# An antibody Fv against cerato-platanin, edit by edit

The target, cerato-platanin from Ceratocystis fimbriata f. sp. platani: VSISYDPIYAADLSMGSVACSNGDHGLMAQYPTLGEVPGFPNVGGIPDIAGWDSPSCGTCWKVTIPNGNSIFIRGVDSGRGGFNVNPTAFTKLVGSTEAGRVDNVNYVQVDLSNCINGAN

The starting Fv: VH: QVQLVQSGAEVKKPGASVKVSCKASGYTFTDTTMHWVRQAPGQGLEWMGRIIVSSGATKYAPRLQDRVTMTRDTSTSTVYMELSSLRSEDTAVYYCARMLYGYYPGDFAIDYWGQGTTVTVSS VL: DVVMTQSPLSLPVTLGQPASISCKSSQSLQGRYAPGLLNWFQQRPGQSPRRLIYKASNRSSGVPDRFSGSGSGTDFTLKISRVEAEDVGVYYCMQEFRAPYTFGQGTRLEIK

Folding the sequences together gives this model.
Amino acid sequence: VSISYDPIYAADLSMGSVACSNGDHGLMAQYPTLGEVPGFPNVGGIPDIAGWDSPSCGTCWKVTIPNGNSIFIRGVDSGRGGFNVNPTAFTKLVGSTEAGRVDNVNYVQVDLSNCINGAN
Amino acid sequence: QVQLVQSGAEVKKPGASVKVSCKASGYTFTDTTMHWVRQAPGQGLEWMGRIIVSSGATKYAPRLQDRVTMTRDTSTSTVYMELSSLRSEDTAVYYCARMLYGYYPGDFAIDYWGQGTTVTVSS
Amino acid sequence: DVVMTQSPLSLPVTLGQPASISCKSSQSLQGRYAPGLLNWFQQRPGQSPRRLIYKASNRSSGVPDRFSGSGSGTDFTLKISRVEAEDVGVYYCMQEFRAPYTFGQGTRLEIK
Repeated sequence: VSISYDPIYAADLSMGSVACSNGDHGLMAQYPTLGEVPGFPNVGGIPDIAGWDSPSCGTCWKVTIPNGNSIFIRGVDSGRGGFNVNPTAFTKLVGSTEAGRVDNVNYVQVDLSNCINGAN
Repeated sequence: QVQLVQSGAEVKKPGASVKVSCKASGYTFTDTTMHWVRQAPGQGLEWMGRIIVSSGATKYAPRLQDRVTMTRDTSTSTVYMELSSLRSEDTAVYYCARMLYGYYPGDFAIDYWGQGTTVTVSS
Repeated sequence: DVVMTQSPLSLPVTLGQPASISCKSSQSLQGRYAPGLLNWFQQRPGQSPRRLIYKASNRSSGVPDRFSGSGSGTDFTLKISRVEAEDVGVYYCMQEFRAPYTFGQGTRLEIK
């Protein structure tokens, strides 16, 4: 899959605007804005979130790009077949936003503690 | 039936504080977020902030954040809004308003408002 | 802050005629799963606000079908197909897309 970034994923964004809003697996009742999600700014859309109230909402993923750099991303939205993350998280992983997108990323679900208390 | 019953009208001097209560009944109090909105006489509505009832976590409008405090007491199903260092421009009706989180896509919003509490700040 | 601009601010309407209220935001309210976190509230004289429309176009329970909302992005409209006497009051749009949440200035609807 690929990873890209989107400035929409700022701290002030309502969780009502993303796939992980209300519902049994949504995050909005606990974290009404994106900035309140534990793990922000390392958040965004992930492949395993297909749509609203996905069981994969709030899950943590280790994303590794071809040069070996990695980051932990907490899923809050649909990635529409890939990762689409906060620009700060993208810059931390890639070094800049100039490329816009990195292909051939590897990913694996990891324990949530990596996104909340991890060394990103 | 859902009810949000607010405390009575207050008259305050500049520099004082006011604490308005909002008692909820008829629903599961801890499943909601409570917002506070005020309306100066003849003016529009201003969002002041909100409190997540279960956790007590707050977020305030930036222009009020130095003066506003929101708390809740789950044992009495009551939220409180306190505004300090009152000025004449704080004269307004203060509303609590609940946000309910439904189980259908997009089924969330502020849906029920208290009756309002008039706070008058005059010297 | 997202600035919400309503027009008109005063709307005299003949009973039985349609009414239309515009609300424009200073930035897009278009989310990936919520195409406009924009609500409409009605405040009748001496009463608390009540919700009419949420997410731009969804009518709240108990709201007559003569009320409808539309729009996306930055441009939103509330329509009343046939104004009744009970519709007198002030109408507010409110965005819930980015904190702090903000309201339009209000549109006062009155019967002429």

The site is mostly loop, with Gly16, Ser17 and Glu36 in helices. Heavy CDR-H2 sits over Pro32, Thr33 and Glu36, while CDR-H3 gathers around Asn22, Met28 and Trp52. Light CDR-L1 reaches from Gly16 through Ala19 across to Gly51 and Ser78, and CDR-L3 runs along Asp12, Leu13 and Ser14.

Binder residues are marked heavy or light, and unmarked residues are the target's. Numbering is sequential along each chain. Each step edits the best design so far, the parent, and is compared with it. None of these binders has been made or assayed; all structures and binding effects are predictions.

## The heavy-chain loops and CDR-L1

Step 1. The thing to know about heavy Ile52→Ser + heavy Pro105→Leu is that the pair is predicted to weaken the interaction greatly. Heavy Ser52 still meets Pro32 and adds a hydrogen bond to the Ala29 backbone, and heavy Leu105 keeps the proline's contact with Trp52. However, heavy Lys59 leaves Thr33 and heavy Gly106 loses its backbone bond to Asn22. Serine may cover the nonpolar Pro32 ring poorly, though either edit could be responsible.

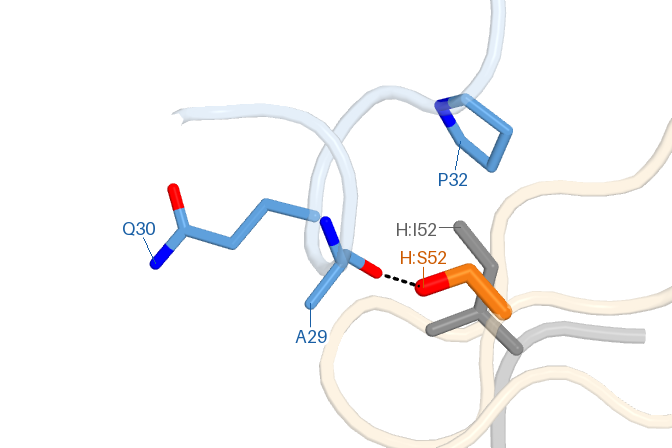
Heavy Ile52→Ser beside Ala29, Gln30 and Pro32, with the old side chain gray, the new one orange and target residues blue. These views use one predicted model apiece and draw its polar contacts as dashes; the description keeps to bonds found in a majority of the models.

Step 2. With heavy Tyr103→Lys + heavy Pro105→Ser in place, the modelled binder appears to outbind the parent, and both edits carry forward. Where the tyrosine only grazed the target, heavy Lys103 forms a salt bridge with Asp24 and backbone hydrogen bonds with Asn22 and Gly23. Heavy Ser105 trades the Trp52 contact for a backbone bond to Asn22, and heavy Tyr104 shifts its hydrogen bonding from Asn22 to Asp24. This polar, acidic loop seems to suit polar partners.

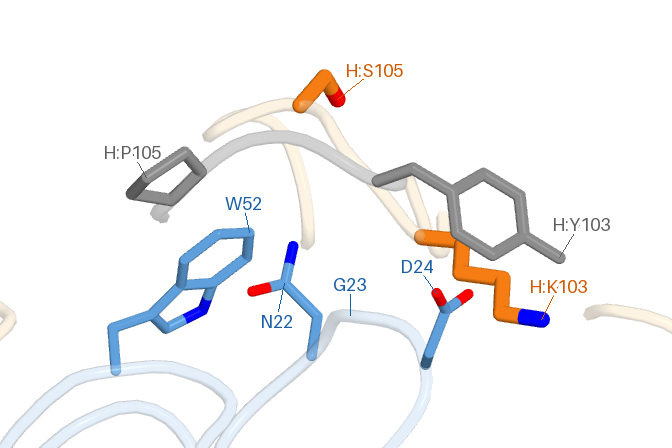
Heavy Tyr103→Lys + heavy Pro105→Ser with Asn22, Gly23, Asp24 and Trp52.

Step 3. The light Tyr33→Leu + light Leu37→Thr variant is expected to bind less tightly than the parent. Light Leu33 keeps Ala19 and Gly51 but misses Val18 and Ser78, and light Thr37 only brushes Ser17 where the leucine covered Gly16 and Ser17. Both CDR-L1 side chains shrink, so lost packing is a likely cause.

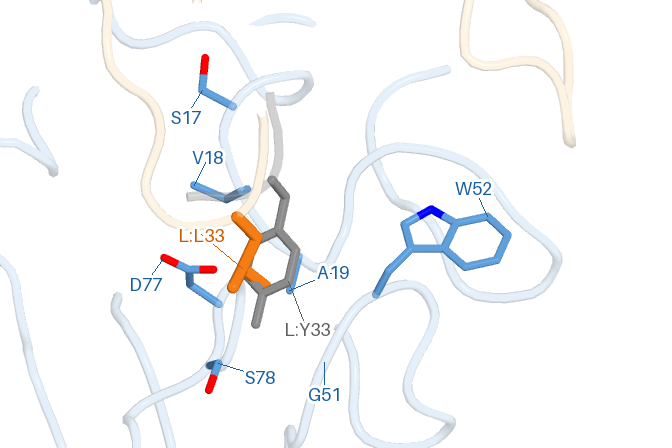
Light Tyr33→Leu among Val18, Ala19, Gly51 and Ser78.

Step 4. Grafting heavy Ile52→Tyr + heavy Phe108→Tyr onto the parent sharply loosens its predicted grip. Heavy Tyr52 reaches Ala29 as well as Pro32, and heavy Tyr108 gives up Asn22 while hydrogen bonding to the Gly16 backbone. Those contacts hardly explain so large a loss. The extra bulk may disturb the seating of the loops, since heavy Lys59 leaves Thr33 and heavy Lys103 loses its bond to Asn22.

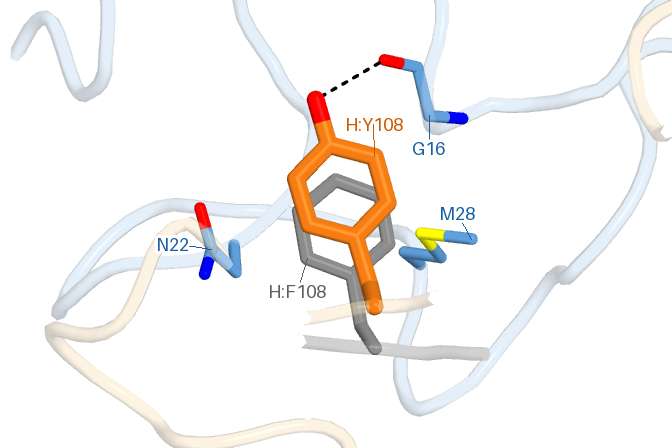
Heavy Phe108→Tyr with Gly16, Asn22 and Met28.

Step 5. For this binder, heavy Phe108→Trp is computed to be neutral, and the parent stays. The indole rests on Gly16 and Met28 as the phenyl ring does, dropping only Asn22. There is apparently room for a larger aromatic here, but no reward.

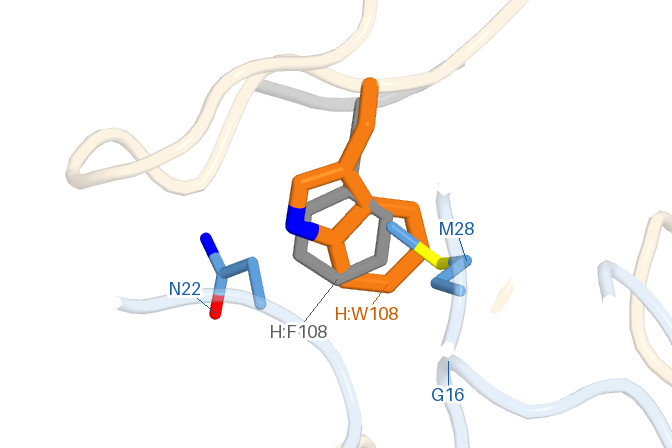
Heavy Phe108→Trp against Gly16, Asn22 and Met28.

Step 6. The predicted outcome of heavy Lys59→Gln + light Tyr33→Arg is essentially no change, and neither edit is kept. Heavy Gln59 mostly lets go of Thr33. Light Arg33 holds Val18 and Ala19, and exchanges Gly51 and Ser78 for Trp52 and a hydrogen bond to Ser21. Arginine's long side chain may stand in for much of the ring's packing.

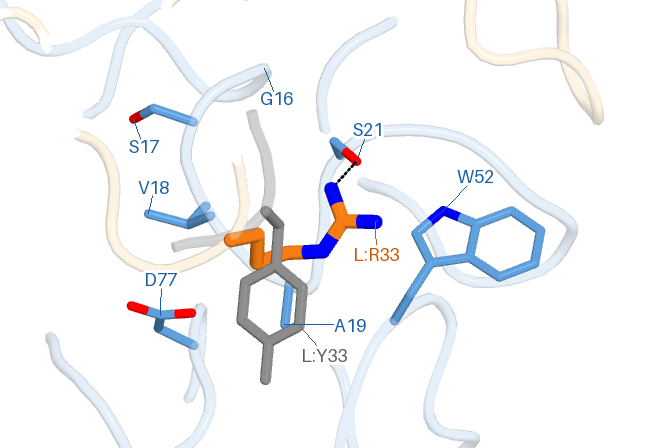
Light Tyr33→Arg near Val18, Ala19, Ser21 and Trp52.

## CDR-H3 along the Asn22 loop

Step 7. Heavy Gly102→Tyr + heavy Tyr104→Gly weakens the modelled interaction. Heavy Tyr102 makes the same backbone bond to Asn22 as the glycine. Heavy Gly104, though, has nothing to replace the ring lying on Gly23 and Asp24 or its hydrogen bond to Asp24, and neighbouring heavy Lys103 loses its backbone bonds to the target. Removing that tyrosine looks the likelier cause.

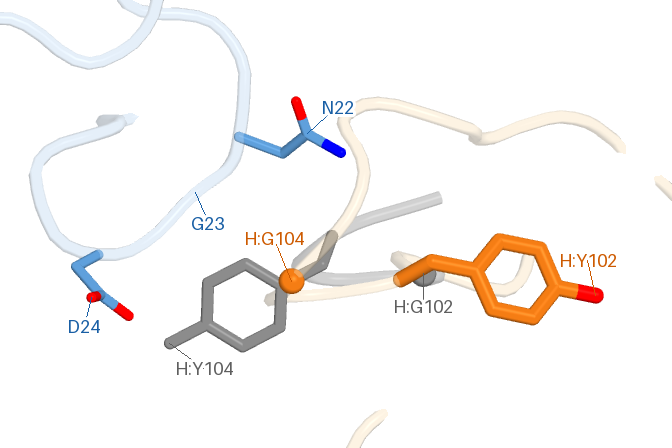
Heavy Gly102→Tyr + heavy Tyr104→Gly along Asn22, Gly23 and Asp24.

Step 8. With heavy Ile52→Thr + heavy Tyr101→Leu in place, the binder is predicted to fall far short of the parent. Heavy Thr52 scarcely reaches Pro32, and heavy Leu101 keeps Ala29 but not the tyrosine's contacts with Asn22 and Met28. Heavy Lys103 again loses its backbone bonds. Packing thins at both edited positions, and this step alone cannot say which matters.

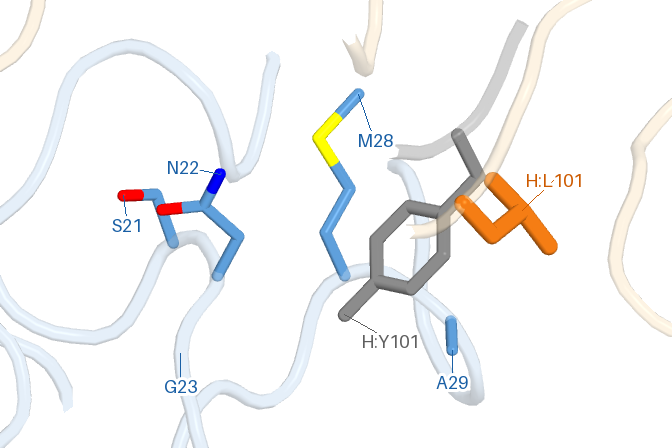
Heavy Tyr101→Leu with Asn22, Met28 and Ala29.

Step 9. The heavy Tyr101→Val + heavy Lys103→Asp variant should, by prediction, bind less tightly than the parent. Heavy Val101 retains only Ala29. Heavy Asp103 forfeits the lysine's salt bridge and backbone bonds, and heavy Gly102 and heavy Ser105 also release Asn22. A carboxylate near Asp24 plausibly pushes the loop away, although the valine may contribute.

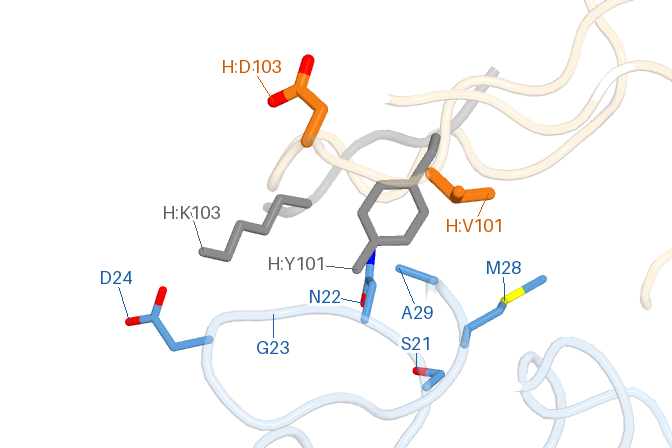
Heavy Tyr101→Val + heavy Lys103→Asp with Asn22, Asp24, Met28 and Ala29.

## CDR-L3 and CDR-H2, from Asp12 to Glu36

Step 10. Putting light Tyr101→Leu into the parent leaves its computed grip about the same, so the tyrosine stays. This CDR-L3 ring only skims Ser14 and Thr33, and the leucine makes no consistent contact, so there is probably little to lose.

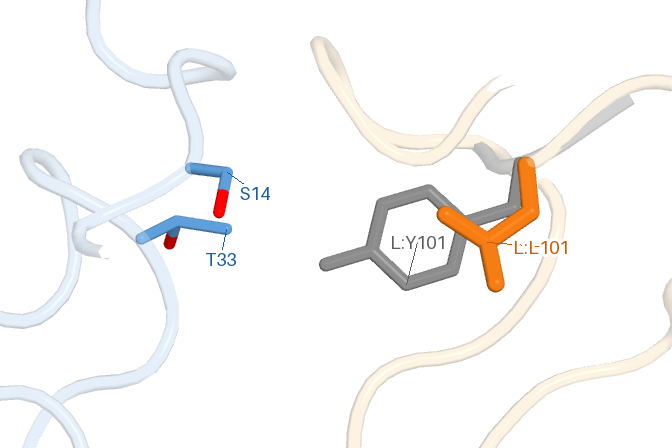
Light Tyr101→Leu near Ser14 and Thr33.

Step 11. For this binder, heavy Gly102→Leu + light Ala99→Leu slightly helps predicted binding, and the variant becomes the parent. Both positions keep their backbone bonds, to Asn22 and Asp12 respectively, and light Leu99 now reaches Thr33. Heavy Lys59 moves from Thr33 to Glu36 and light Arg98 settles against Ile8, while heavy Lys103 loses its salt bridge in this model. The added packing may account for the small gain, but neither edit is tested alone.

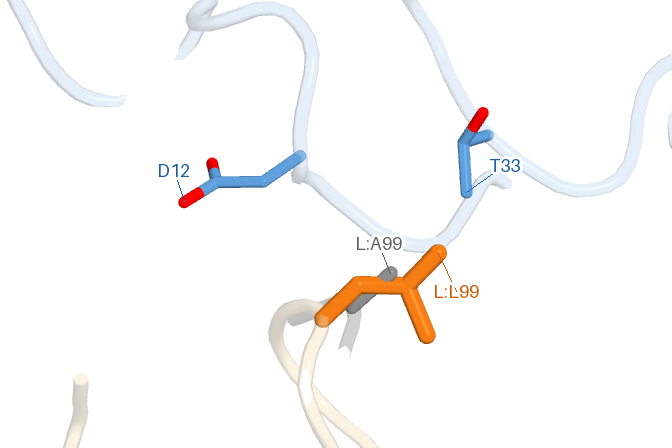
Light Ala99→Leu with Asp12 and Thr33.

Step 12. The computed result of heavy Thr33→Met + heavy Ala57→Arg is no real change, and the parent stands. Neither original residue engages the target steadily. Heavy Met33, in CDR-H1, now lies on Met28 and Pro32, and heavy Arg57 bonds to the Gln30 backbone and pairs with Glu36, while light Tyr33 loses Val18. The contacts don't explain why these additions bring nothing.

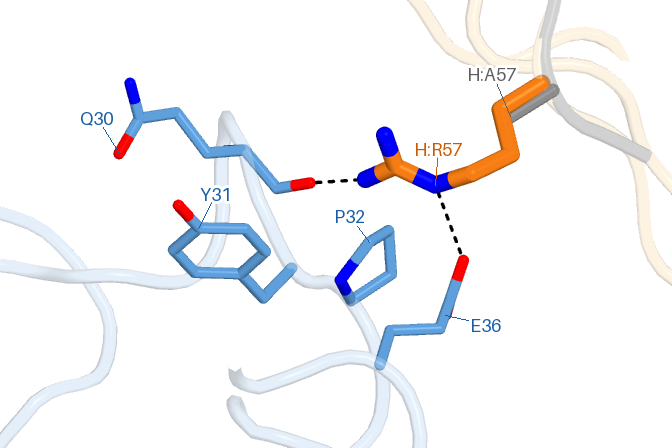
Heavy Ala57→Arg beside Gln30, Tyr31, Pro32 and Glu36.

Step 13. The point about heavy Tyr101→Trp + light Arg98→Tyr is that the pair weakens the predicted interaction. Heavy Trp101 covers Asn22, Met28 and Ala29 just as the tyrosine does. Light Tyr98 stays against Asp12 and Leu13 but lacks the arginine's salt bridge to Asp12 and its packing and hydrogen bond at Ile8. That points to the light-chain edit, without isolating it.

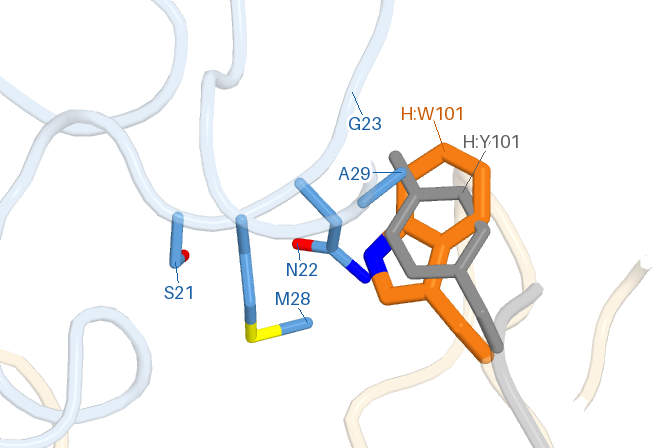
Heavy Tyr101→Trp with Asn22, Met28 and Ala29.

Step 14. With heavy Ile52→Asn + heavy Lys59→Arg in place, the modelled binder appears to underperform the parent. Heavy Arg59 adds a salt bridge to the existing Glu36 contact, but heavy Asn52 comes off Pro32. Variants replacing heavy Ile52 with serine, tyrosine, threonine and asparagine all fare worse. Each carries a second edit, yet together they suggest that Pro32 prefers a medium-sized, wholly nonpolar partner.

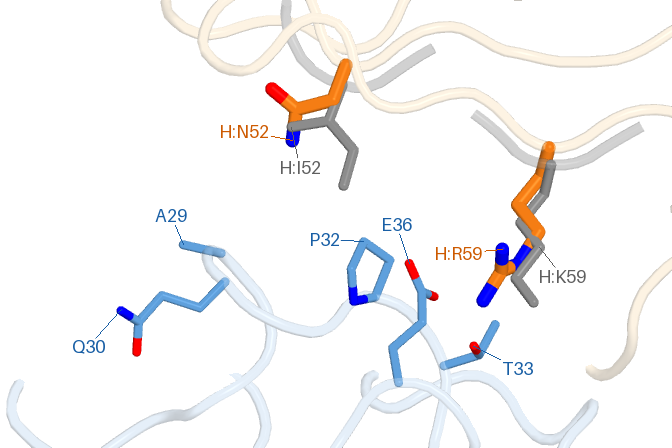
Heavy Ile52→Asn + heavy Lys59→Arg with Ala29, Pro32, Thr33 and Glu36.

Step 15. The heavy Ala57→Arg variant is expected to bind about as well as the parent, and is not kept. On its own, the arginine again reaches the Gln30 backbone and Glu36, which alanine cannot. Glu36 already pairs with heavy Arg50, and the cost of desolvating and ordering another arginine may cancel the new bonds.

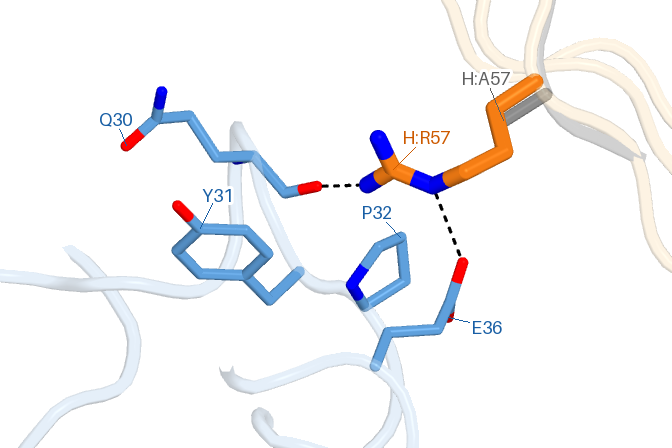
Heavy Ala57→Arg with Gln30, Pro32 and Glu36.

Step 16. Grafting light Glu96→Asp onto the parent leaves its predicted grip essentially unchanged, so the glutamate remains. Either acid makes only glancing contact with Ser14, which probably explains why shortening it matters so little.

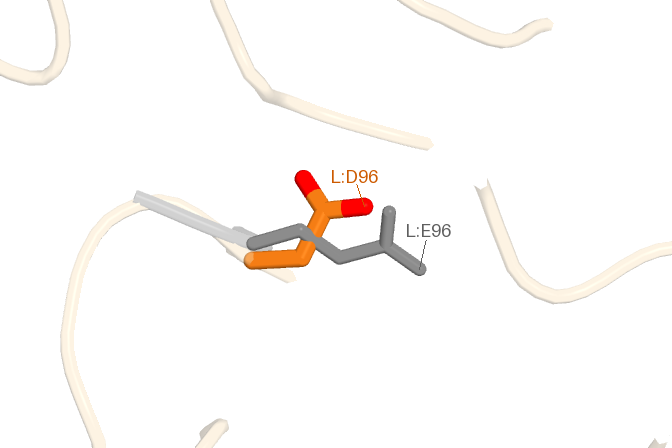
Light Glu96→Asp, with no target residue near enough to draw.

## The CDR3 loops at Asp24, Met28 and Leu13

Step 17. For this binder, heavy Lys103→Trp hinders modelled binding. The tryptophan keeps the backbone bond with Gly23 and lies over Gly23 and Asp24, but loses the bond to Asn22. Heavy Tyr104 meanwhile loses its packing there and its hydrogen bond to Asp24. The indole seems to take its neighbour's place without supplying the same polar contacts.

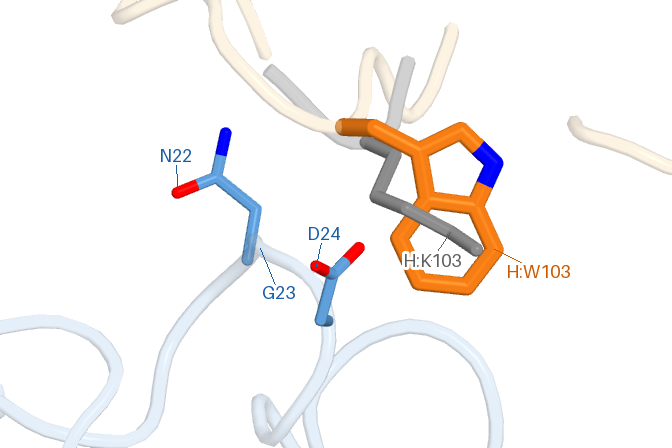
Heavy Lys103→Trp beside Asn22, Gly23 and Asp24.

Step 18. The predicted outcome of heavy Tyr101→Leu is a slight improvement, and the edit carries forward. The leucine touches only Met28, whereas the tyrosine also meets Asn22 and Ala29, so the contacts don't account for the gain. The same edit is part of the large loss in step 8, which casts suspicion on heavy Ile52→Thr there, although the parents differ.

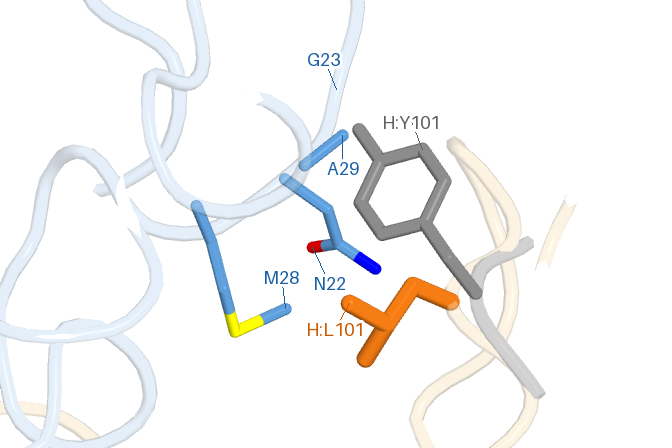
Heavy Tyr101→Leu near Asn22, Gly23, Met28 and Ala29.

Step 19. The thing to know about light Phe97→Gln is that it leaves the computed interaction much as it is, and the phenylalanine stays. The glutamine preserves the backbone bond with Ser14 and the Leu13 contact, gives up Ile8, and hydrogen bonds to Ser17 where the ring leaned on it. The polar contact may offset the lost packing.

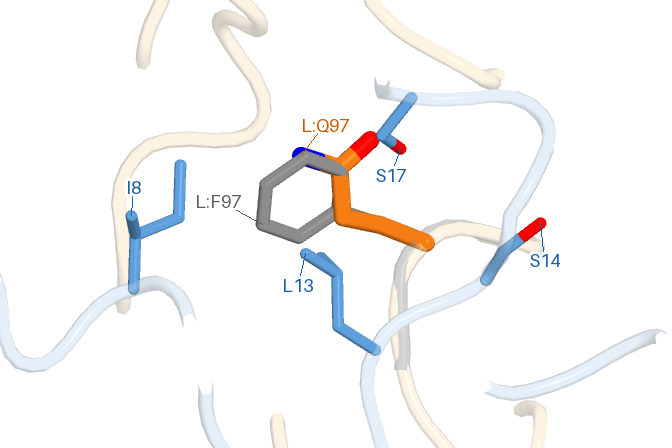
Light Phe97→Gln among Ile8, Leu13, Ser14 and Ser17.

## The whole interface

The best design of the series: VH: QVQLVQSGAEVKKPGASVKVSCKASGYTFTDTTMHWVRQAPGQGLEWMGRIIVSSGATKYAPRLQDRVTMTRDTSTSTVYMELSSLRSEDTAVYYCARMLLLKYSGDFAIDYWGQGTTVTVSS VL: DVVMTQSPLSLPVTLGQPASISCKSSQSLQGRYAPGLLNWFQQRPGQSPRRLIYKASNRSSGVPDRFSGSGSGTDFTLKISRVEAEDVGVYYCMQEFRLPYTFGQGTRLEIK

It carries heavy Tyr101→Leu + heavy Gly102→Leu + heavy Tyr103→Lys + heavy Pro105→Ser + light Ala99→Leu, and is predicted to bind far better than the start, with a confidently modelled interface.

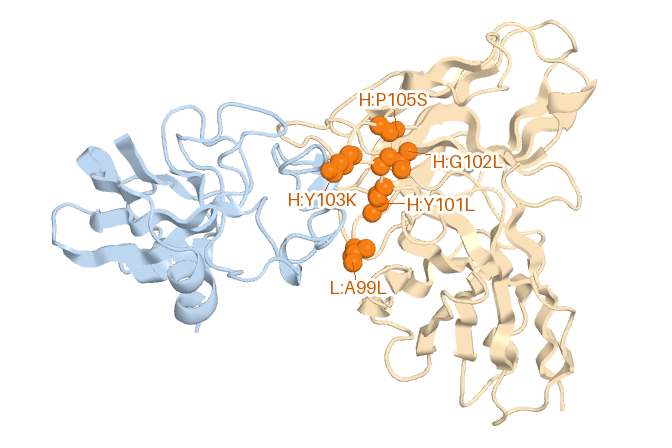
The final complex, with the target pale blue, the binder pale orange and side chains that differ from the start as orange spheres.

The predictions favor a CDR-H3 that lays its backbone along Asn22 and Gly23 and offers polar side chains to Asp24. Heavy Lys103, whose salt bridge is present in the final model, and heavy Tyr104 supply those side chains, while heavy Leu102 and heavy Ser105 add backbone bonds. Beside this patch, they favor nonpolar cover: heavy Ile52 on Pro32, heavy Leu101 on Met28, and phenylalanine or tryptophan at heavy 108 over Gly16 and Met28. Heavy Arg50 pairs with Glu36, though no step tests it.

On the light chain, they favor arginine at light 98 facing Asp12, probably leucine at light 99 against Thr33, and substantial CDR-L1 side chains, with tyrosine or arginine at light 33 and leucine at light 37. Light positions 96, 97 and 101 tolerate the replacements tried.

They argue against an acid or a bulky aromatic at heavy 103, stripping the side chain from heavy 104, shrinking light 33 and 37 together, and replacing light Arg98 or, especially, heavy Ile52, though most of that evidence comes from paired edits. Extra salt bridges to Glu36 bring no predicted gain in any variant carrying them, so the better bet is to preserve the fit at Pro32 and along the Asn22 loop.